# Nanobody substitutions at the interface with a DUF3168 domain-containing protein

The target is a DUF3168 domain-containing protein.

Target sequence: MNIDTIPAALLTVGVPVSHYTASKQPDKYIVWAEDGQADSLWSDGRMQEQVVQGTIDYFTKTENDPKVAVIPNALIDADISFRLNSVQFEDETKYIHYEWIFEVV

Starting nanobody, numbered sequentially rather than by an antibody scheme: EVQLVESGGGLVQPGGSLTLSCAASGFTFSDYAMAWYRQAPGKKRELVAGVNKGGYALYMDSVKGRFTISRDNAKNSVYLQMNSLRAEDTAVYYCAAITEDGGDRTYWGQGTLVTVSS

Predicted complex (target, then binder):
């Protein structure tokens, strides 16, 4: 398992990418973060594989933004498991906010 | 044939600076994201910094504020300015070209050694 796979895949999307927090908020940007380790159900003191879960958050001021498809395609190309978790419009900032949950083993 | 050739590594004291360079050939440089990775003895290779084809830089937290990545598409080159170097920055540094096609295809250089020691 290599958590660096996440930022490497996101580098191909062509928008600014930040880990944990963005210091600048341009019209389009991605923030990603790991969310900690999912525990195994194996209770004998040994874990066969660690699964790390996290989020990829895309903020855009563009309706029908073509980058919305580019992000999941980059994850597929990198063999990263993910699902779309939510899409929200943020009234105060006017960003459309897409969130994917990823898992890496 | 794709080639990535790193240079600029060496021995430097803590707090010092180095500039790494990577000259690329054999592909359309401006179409690729470029990155620097490093590998310390006994550790796995880790991402340090990247710059996408649009010129946006990404830094891992361990180097943010100390390292600056840049690219010059006219010279097919990517650079890593390393300031305020620490012993933990000691590693072989690798230039990488990251392809959009196939996800798994990363071209690697042979690496340049950076040693930070008194």

All structures and outcomes are computed rather than measured, with each substitution's effect inferred from the predicted interface.

## The binder's CDR2 and CDR3 loops

The starting nanobody serves as the template, the best design so far and the one from which a variant is made. N52→W/G102→K/D104→N puts a large aromatic ring in its CDR2, and adds a positive charge and removes a negative one in CDR3. The original residues have no assignable contacts, because the template has no reliable placement on the target. Scoring this variant suggests poorer binding. Its placement is also uncertain, so contacts cannot explain the decline.

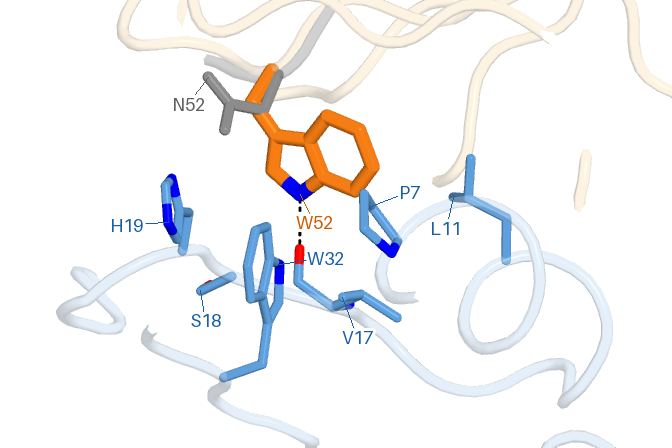
Binder N52→W near target P7, L11, V17, S18, H19 and W32 in an overlay, with the old side chain gray, the new one orange and target residues blue. These views use one predicted model apiece and draw its polar contacts as dashes; the text counts only contacts that most of the models share.

N52→A/Y56→I/T99→L replaces three binder side chains that can form hydrogen bonds with aliphatic ones. Their original partners are again unknown. For this variant, the predicted affinity declines. No dependable complex emerges to show why, and the template is unchanged.

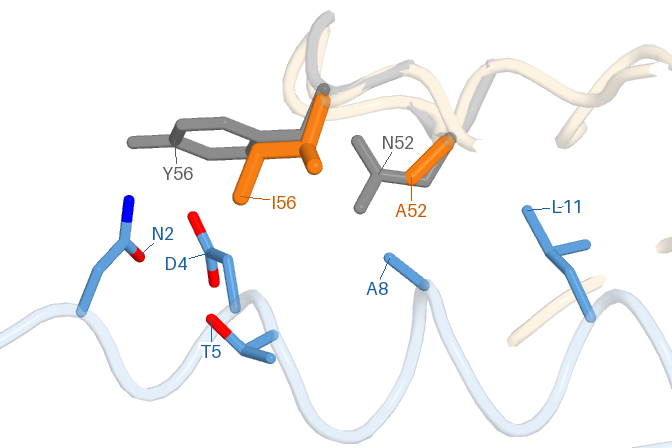
Overlay of binder Y56→I and N52→A near target N2, D4, T5, A8 and L11.

D104→I exchanges a CDR3 aspartate, whose contacts are likewise undefined, for a branched hydrophobic residue. The substitution is predicted to make the nanobody a stronger binder. The complex now has a well-defined arrangement, in which binder I104 rests against target D77 and A78 and forms a main-chain hydrogen bond with the backbone of D77. An aspartate here would probably be repelled by target D77, whereas isoleucine offers a nonpolar surface to the helix. This variant becomes the template.

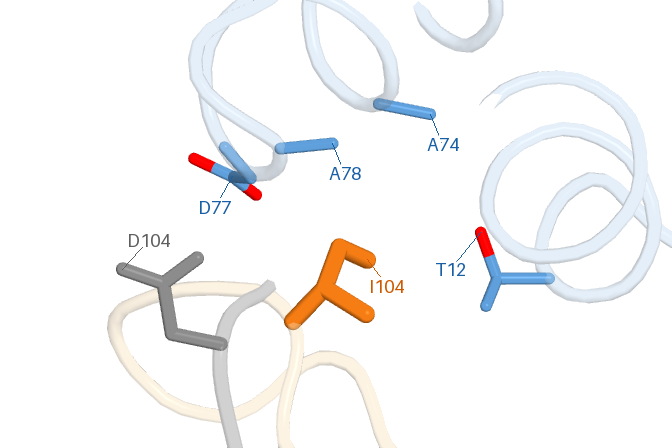
Binder D104→I beside target T12, A74, D77 and A78.

G50→I/G103→I adds side chains at two binder glycines: G50 in CDR2, which grazes target L11, and G103 in CDR3, which grazes target D77. In simulations of the complex, the variant is predicted to bind less favorably than the template. It cannot be placed with confidence. Isoleucine may crowd the interface or restrict a backbone shape that glycine allows, and either position could be responsible.

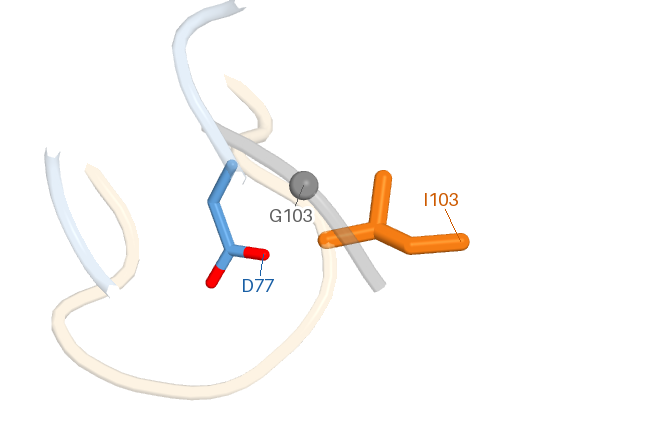
Overlay of binder G103→I beside target D77.

## The target helix at A8 and L11

A33→D/I98→P alters two nonpolar contacts. Binder A33 in CDR1 lies against target L11, and binder I98 in CDR3 against target A8. Scoring the pair suggests much poorer binding, and the model no longer settles on a binding mode. Aspartate would bring a charge to a leucine surface, while proline removes a backbone NH and may distort the base of CDR3. Either could account for the loss.

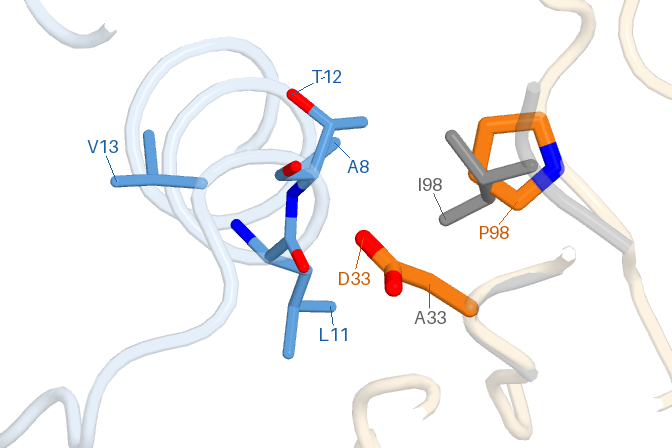
Overlay of binder A33→D and I98→P near target A8, L11, T12 and V13.

I98→W changes only the binder residue that meets target A8, keeping it hydrophobic but enlarging it. For this variant, the computed affinity falls sharply, and no clear pose remains. Since the substitution stands alone, it shows that position 98 is sensitive. Hydrophobicity seems insufficient here, probably because the indole ring does not fit the space that isoleucine occupies beside the helix.

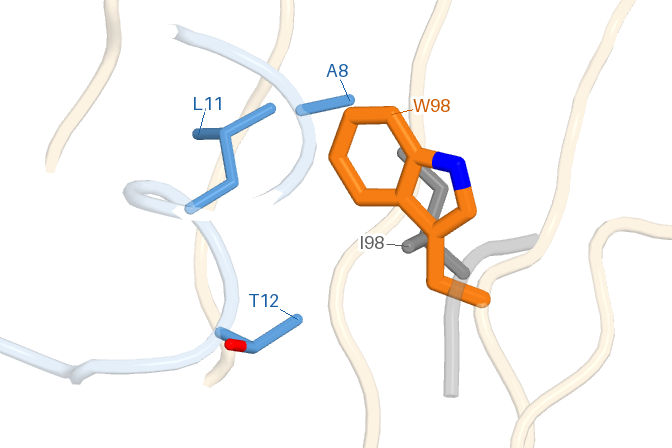
Overlay of binder I98→W near target A8, L11 and T12.

V51→L/A57→R/I98→E puts an acid at that same contact with target A8. It also changes binder V51 and A57, which only brush target L11 and V17, respectively. The combination is expected to leave a far weaker binder, and its position on the target is unresolved. Burying glutamate against alanine is a plausible cost, although the CDR2 substitutions may contribute. Variants with proline, tryptophan and glutamate at 98 all fare badly, and the template keeps isoleucine.

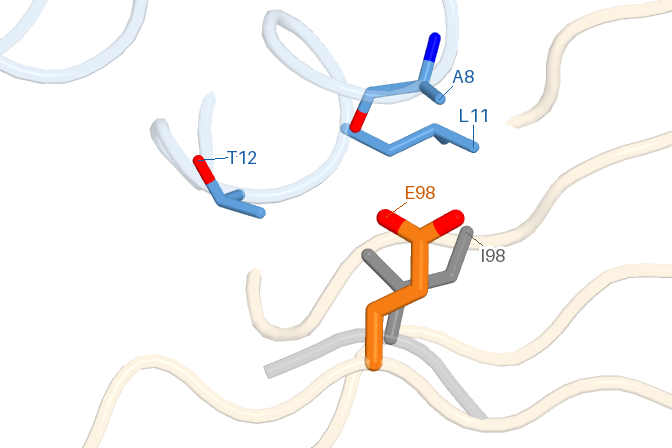
Overlay of binder I98→E near target A8, L11 and T12.

## The target surfaces around V17 and D77

G50→A/Y56→R adds a methyl group where the binder skims target L11, and replaces the CDR2 tyrosine that covers target V15 and P16. In simulations, this variant is predicted to bind far less favorably than the template and has no reliable orientation. Aromatic rings pack well against proline, and a flexible, charged arginine may be a poor substitute. Position 50 may also lack room for even a methyl group.

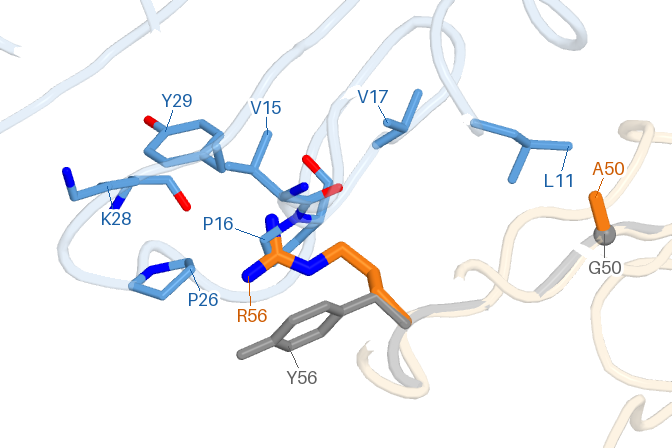
Overlay of binder Y56→R and G50→A near target L11, V15, P16 and V17.

Y56→L/L58→S/I104→P changes three binder contacts: Y56 with target V15 and P16, L58 with target P7 and V17, and I104 with target D77 and A78. Scoring these substitutions suggests much poorer binding, with no trustworthy structure to inspect. Leucine and serine offer less surface than the residues they replace. Proline cannot donate a backbone hydrogen bond and may disturb the main-chain link to target D77. These possible costs cannot be separated.

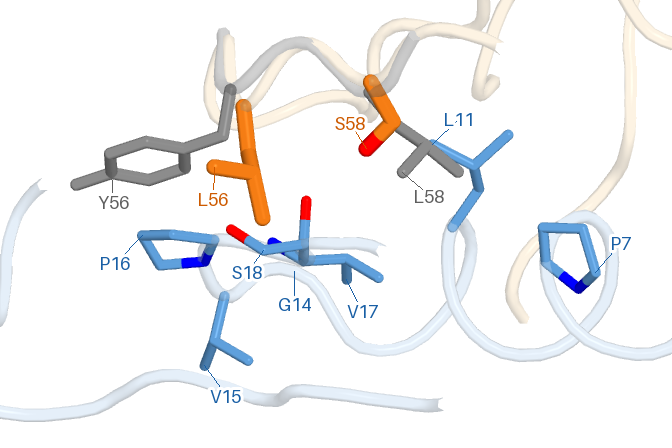
Overlay of binder L58→S and Y56→L near target P7, L11, V15, P16 and V17.

G50→W/Y56→K/L58→Y places tryptophan at the binder's light contact with target L11, lysine at its contact with target V15 and P16, and tyrosine where leucine meets target P7 and V17. For this variant, the modelled affinity drops steeply and the pose becomes uncertain. Crowding at 50 and loss of the ring at 56 would both fit the earlier variants, but the result gives no separate verdict on any of the three substitutions.

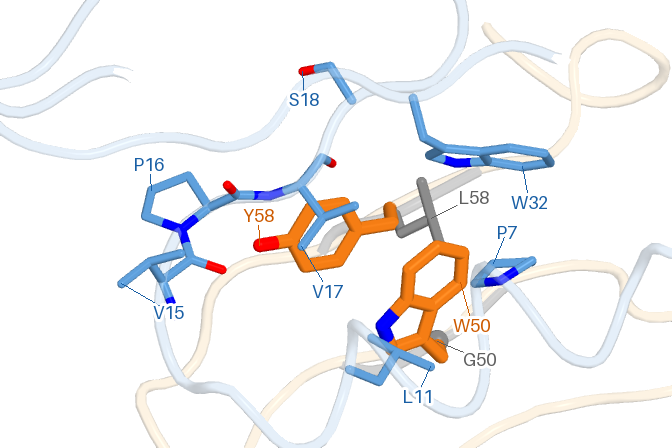
Overlay of binder L58→Y and G50→W near target P7, L11, V17 and W32.

I104→L moves the branch point of the binder side chain that lies against target D77 and A78. The change is predicted to leave an about equally good binder. Leucine preserves those contacts and the backbone hydrogen bond, and also reaches target A9 and T12. Elsewhere, binder M60 meets target P7, and binder D61 forms a hydrogen bond to target H19. The added contacts bring no clear advantage, which suggests that either aliphatic residue serves here. The template retains I104.

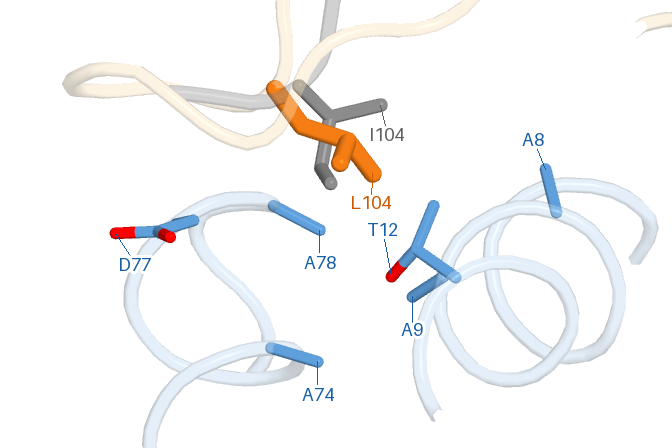
Binder I104→L among target A8, A9, T12, A74, D77 and A78.

G54→E/L58→Y changes a CDR2 glycine with no consistent target contact, together with the leucine that touches target P7 and V17. In simulations of the complex, this variant is predicted to bind far more favorably than the template. Binder Y58 keeps both of leucine's contacts, extends to target H19 and forms a hydrogen bond with target W32. Binder E54 lies against target G14, which binder N52 ceases to touch, and binder D61 gains a hydrogen bond to target H19.

Tyrosine plausibly suits this site because its ring covers the nonpolar patch while its hydroxyl reaches a polar partner, though E54 may share the credit. The earlier loss with G50→W/Y56→K/L58→Y now seems more likely to stem from positions 50 or 56. E54 and Y58 join I104 in the template.

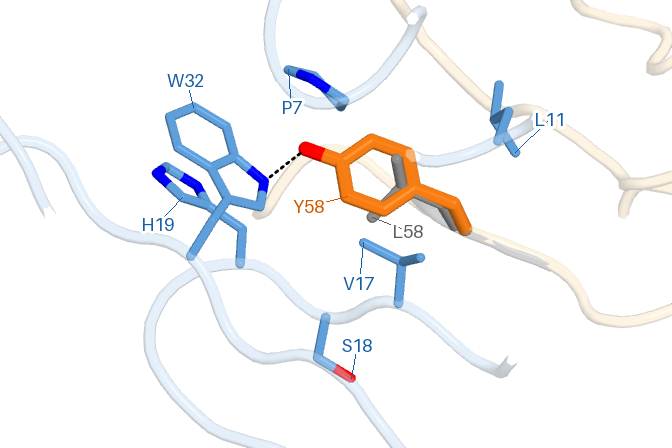
Binder L58→Y among target P7, L11, V17, S18, H19 and W32.

Y56→G/I104→R removes the binder ring that covers target V15 and P16. It also replaces the isoleucine that, in this template, touches target T12, D77 and A78. Scoring the variant suggests poorer binding. Binder G56 makes only glancing contact with target L11 and P16. Binder R104 touches target D77 and bonds to its backbone, but forms no salt bridge and gives up target T12 and A78.

The effects spread further. Binder Y58 loses target H19 and trades its hydrogen bond to target W32 for simple packing, binder E100 leaves target T12, and binder N52 regains target G14. Reduced packing in both loops is the likely cost, and the template stands.

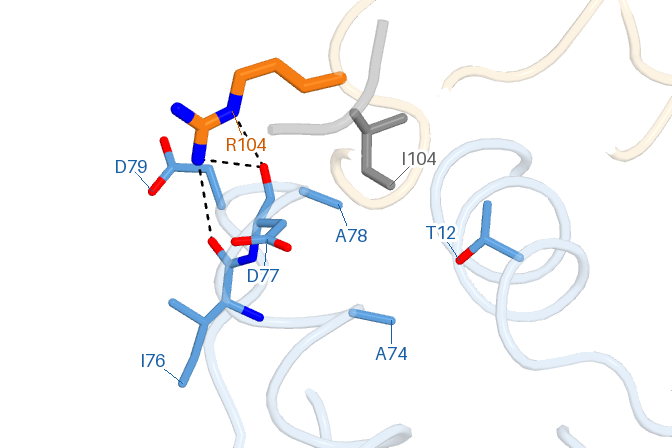
Binder I104→R near target T12, A74, I76, D77, A78 and D79.

## Polar contacts around the hydrophobic patch

N52→L/Y58→T replaces two hydrogen-bonding binder residues. N52 touches target L11 and bonds to the backbone of target V15, while Y58 spans target P7, V17 and H19 and bonds to target W32. For this variant, the predicted affinity declines greatly, and the nanobody sits differently. Binder L52 meets target L11 and W32, while binder T58 contacts target D4, P7 and A8 and bonds to the D4 backbone. The shift suggests that one or both original residues help to hold CDR2 in register.

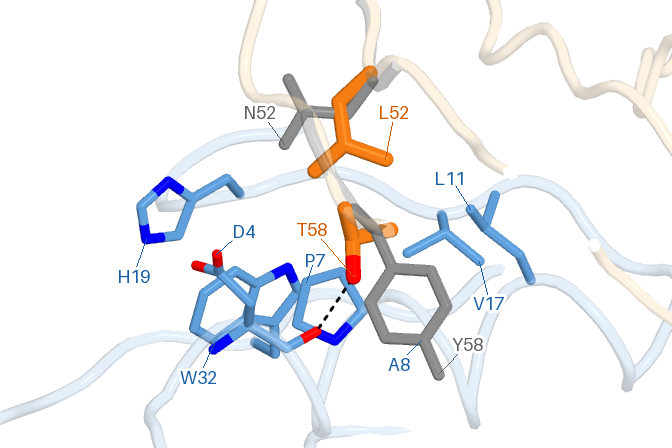
Overlay of binder Y58→T and N52→L near target D4, P7, A8, L11 and W32.

A33→D/Y56→D introduces acids where binder A33 meets target L11 and binder Y56 meets target V15 and P16. The pair is predicted to leave a much weaker binder, with no well-defined complex. A carboxylate is costly to remove from water, and these nonpolar target side chains offer nothing in return. That probably explains the loss, though neither substitution is tested alone.

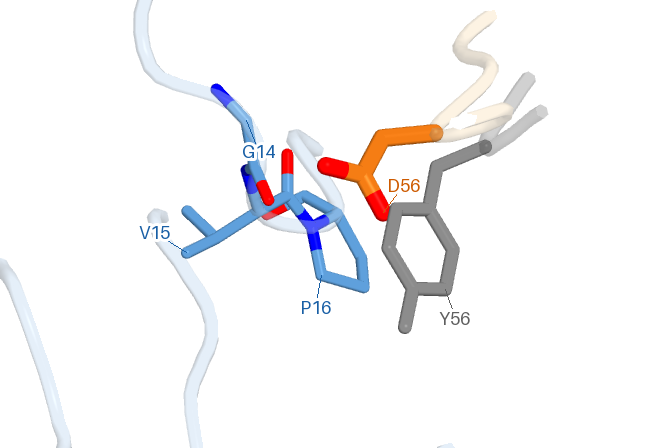
Overlay of binder Y56→D near target G14, V15 and P16.

N52→R puts a long, charged side chain in place of the small binder amide that touches target L11 and bonds to the target V15 backbone. In simulations, the variant is predicted to bind far less favorably than the template and loses its clear placement. This single substitution shows that position 52 matters in its own right. Arginine can donate hydrogen bonds, but it is probably too long to reproduce this one without crowding the site.

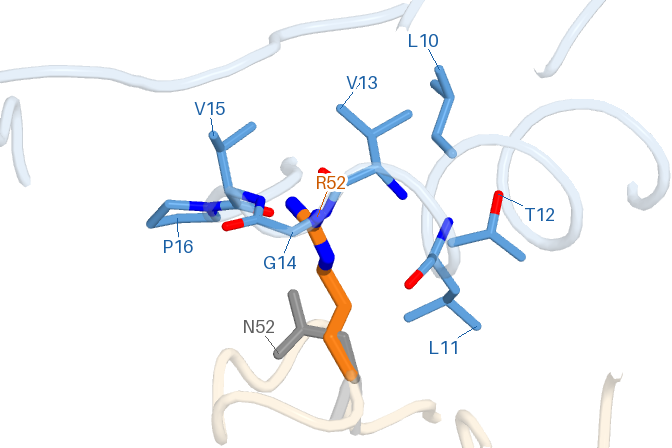
Overlay of binder N52→R near target L11, T12, G14, V15 and P16.

Y58→L/G103→D restores leucine where the binder's tyrosine reaches target P7, V17, H19 and W32, and adds an acid at the glycine that skims target D77. Scoring the pair suggests much poorer binding. Binder L58 contacts target P7, L11 and V17 but reaches neither H19 nor W32, and binder D61 loses its hydrogen bond to target H19. Binder D103 remains in only marginal contact with target D77. The result supports a role for tyrosine's reach, although repulsion between the aspartates may add to the loss.

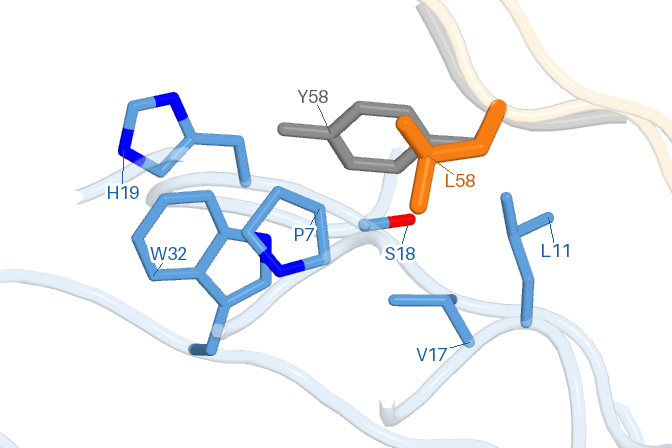
Binder Y58→L among target P7, L11, V17, S18, H19 and W32.

G50→E/N52→G/Y58→V brings a charge next to target L11, removes the binder amide that bonds to target V15, and shortens the residue that extends to target H19 and W32. For this variant, the computed affinity declines steeply, and its contacts cannot be reliably assigned. Lost hydrogen bonds and a buried charge are both plausible causes. Every variant with a side chain at binder position 50 ranks below its template, though each carries other substitutions too.

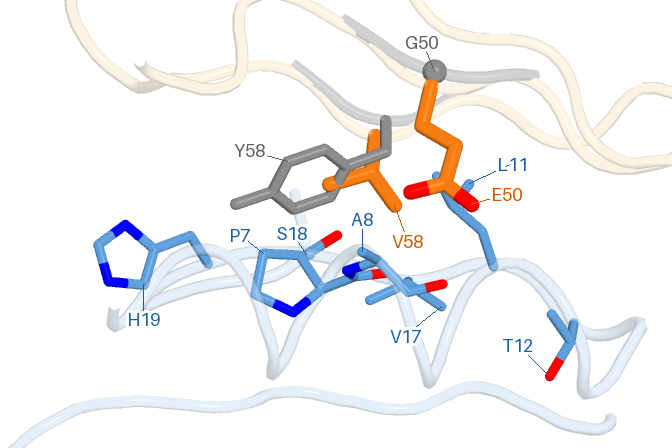
Overlay of binder Y58→V and G50→E near target P7, L11, V17 and H19.

V51→Y/E54→H/E100→N changes binder V51, which brushes target L11, and binder E54, which rests on target G14. It also replaces E100 in CDR3, which touches target T12 and lies close to the like charge of target D77. Together, the substitutions are predicted to make a stronger binder.

Binder N100 keeps the contact with target T12 and now both touches and hydrogen-bonds to target D77. Binder Y51 and H54 make much the same contacts as their predecessors. Elsewhere, binder R45 gains a backbone hydrogen bond to target N2, and binder N52 again touches target G14. Replacing a repulsion with a hydrogen bond is the most evident explanation, but no variant isolates it. All three substitutions are carried forward.

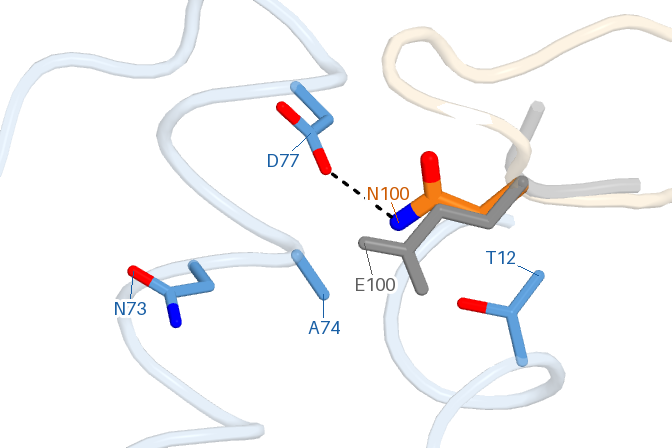
Binder E100→N near target T12, N73, A74 and D77.

## The whole interface

The best design of the series is the starting nanobody with V51→Y/G54→H/L58→Y/E100→N/D104→I. It is predicted to bind far better than the start, and its interface is modelled with confidence.

Final sequence: EVQLVESGGGLVQPGGSLTLSCAASGFTFSDYAMAWYRQAPGKKRELVAGYNKHGYAYYMDSVKGRFTISRDNAKNSVYLQMNSLRAEDTAVYYCAAITNDGGIRTYWGQGTLVTVSS

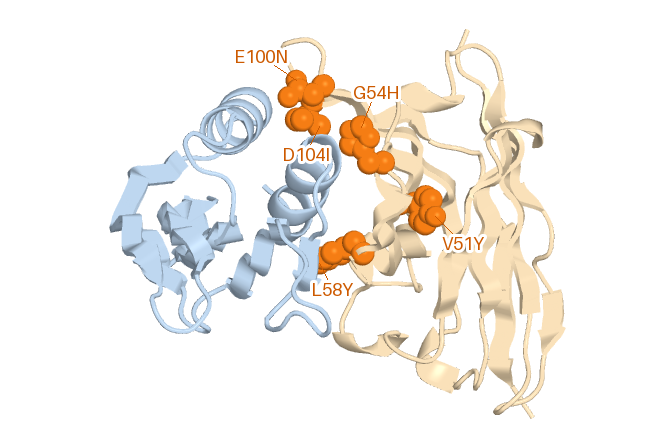
The whole final complex, with the target pale blue, the binder pale orange and the side chains that differ from the start shown as orange spheres.

The predictions favor a binder that covers the nonpolar surface of target P7, L11, V15, P16 and V17 and forms hydrogen bonds around its edge. CDR2 does much of this work. It offers a small amide at 52 for the target V15 backbone, an aromatic ring at 56 over target V15 and P16, and a tyrosine at 58 that reaches target H19 and W32. The binder's framework extends the interface, with R45 at target N2, L47 at target D4 and P7, and D61 and K64 at target H19, although these positions are never varied.

Near target D77, the predictions favor neutral CDR3 residues: a hydrogen-bonding amide at 100, and isoleucine or leucine at 104, where the two backbones pair. Beside target A8 and L11, they favor keeping the binder's small A33 and G50 and its aliphatic I98. Binder positions 51 and 54 appear more permissive.

The predictions disfavor acids facing target D77, charges against the nonpolar patch, extra bulk at binder positions 50, 52 and 98, smaller side chains at 56 and 58, and proline at 98 or 104. The evidence is most direct against arginine at 52, tryptophan at 98 and aspartate at 104, each isolated by a single substitution. The other preferences are inferred from substitutions made together.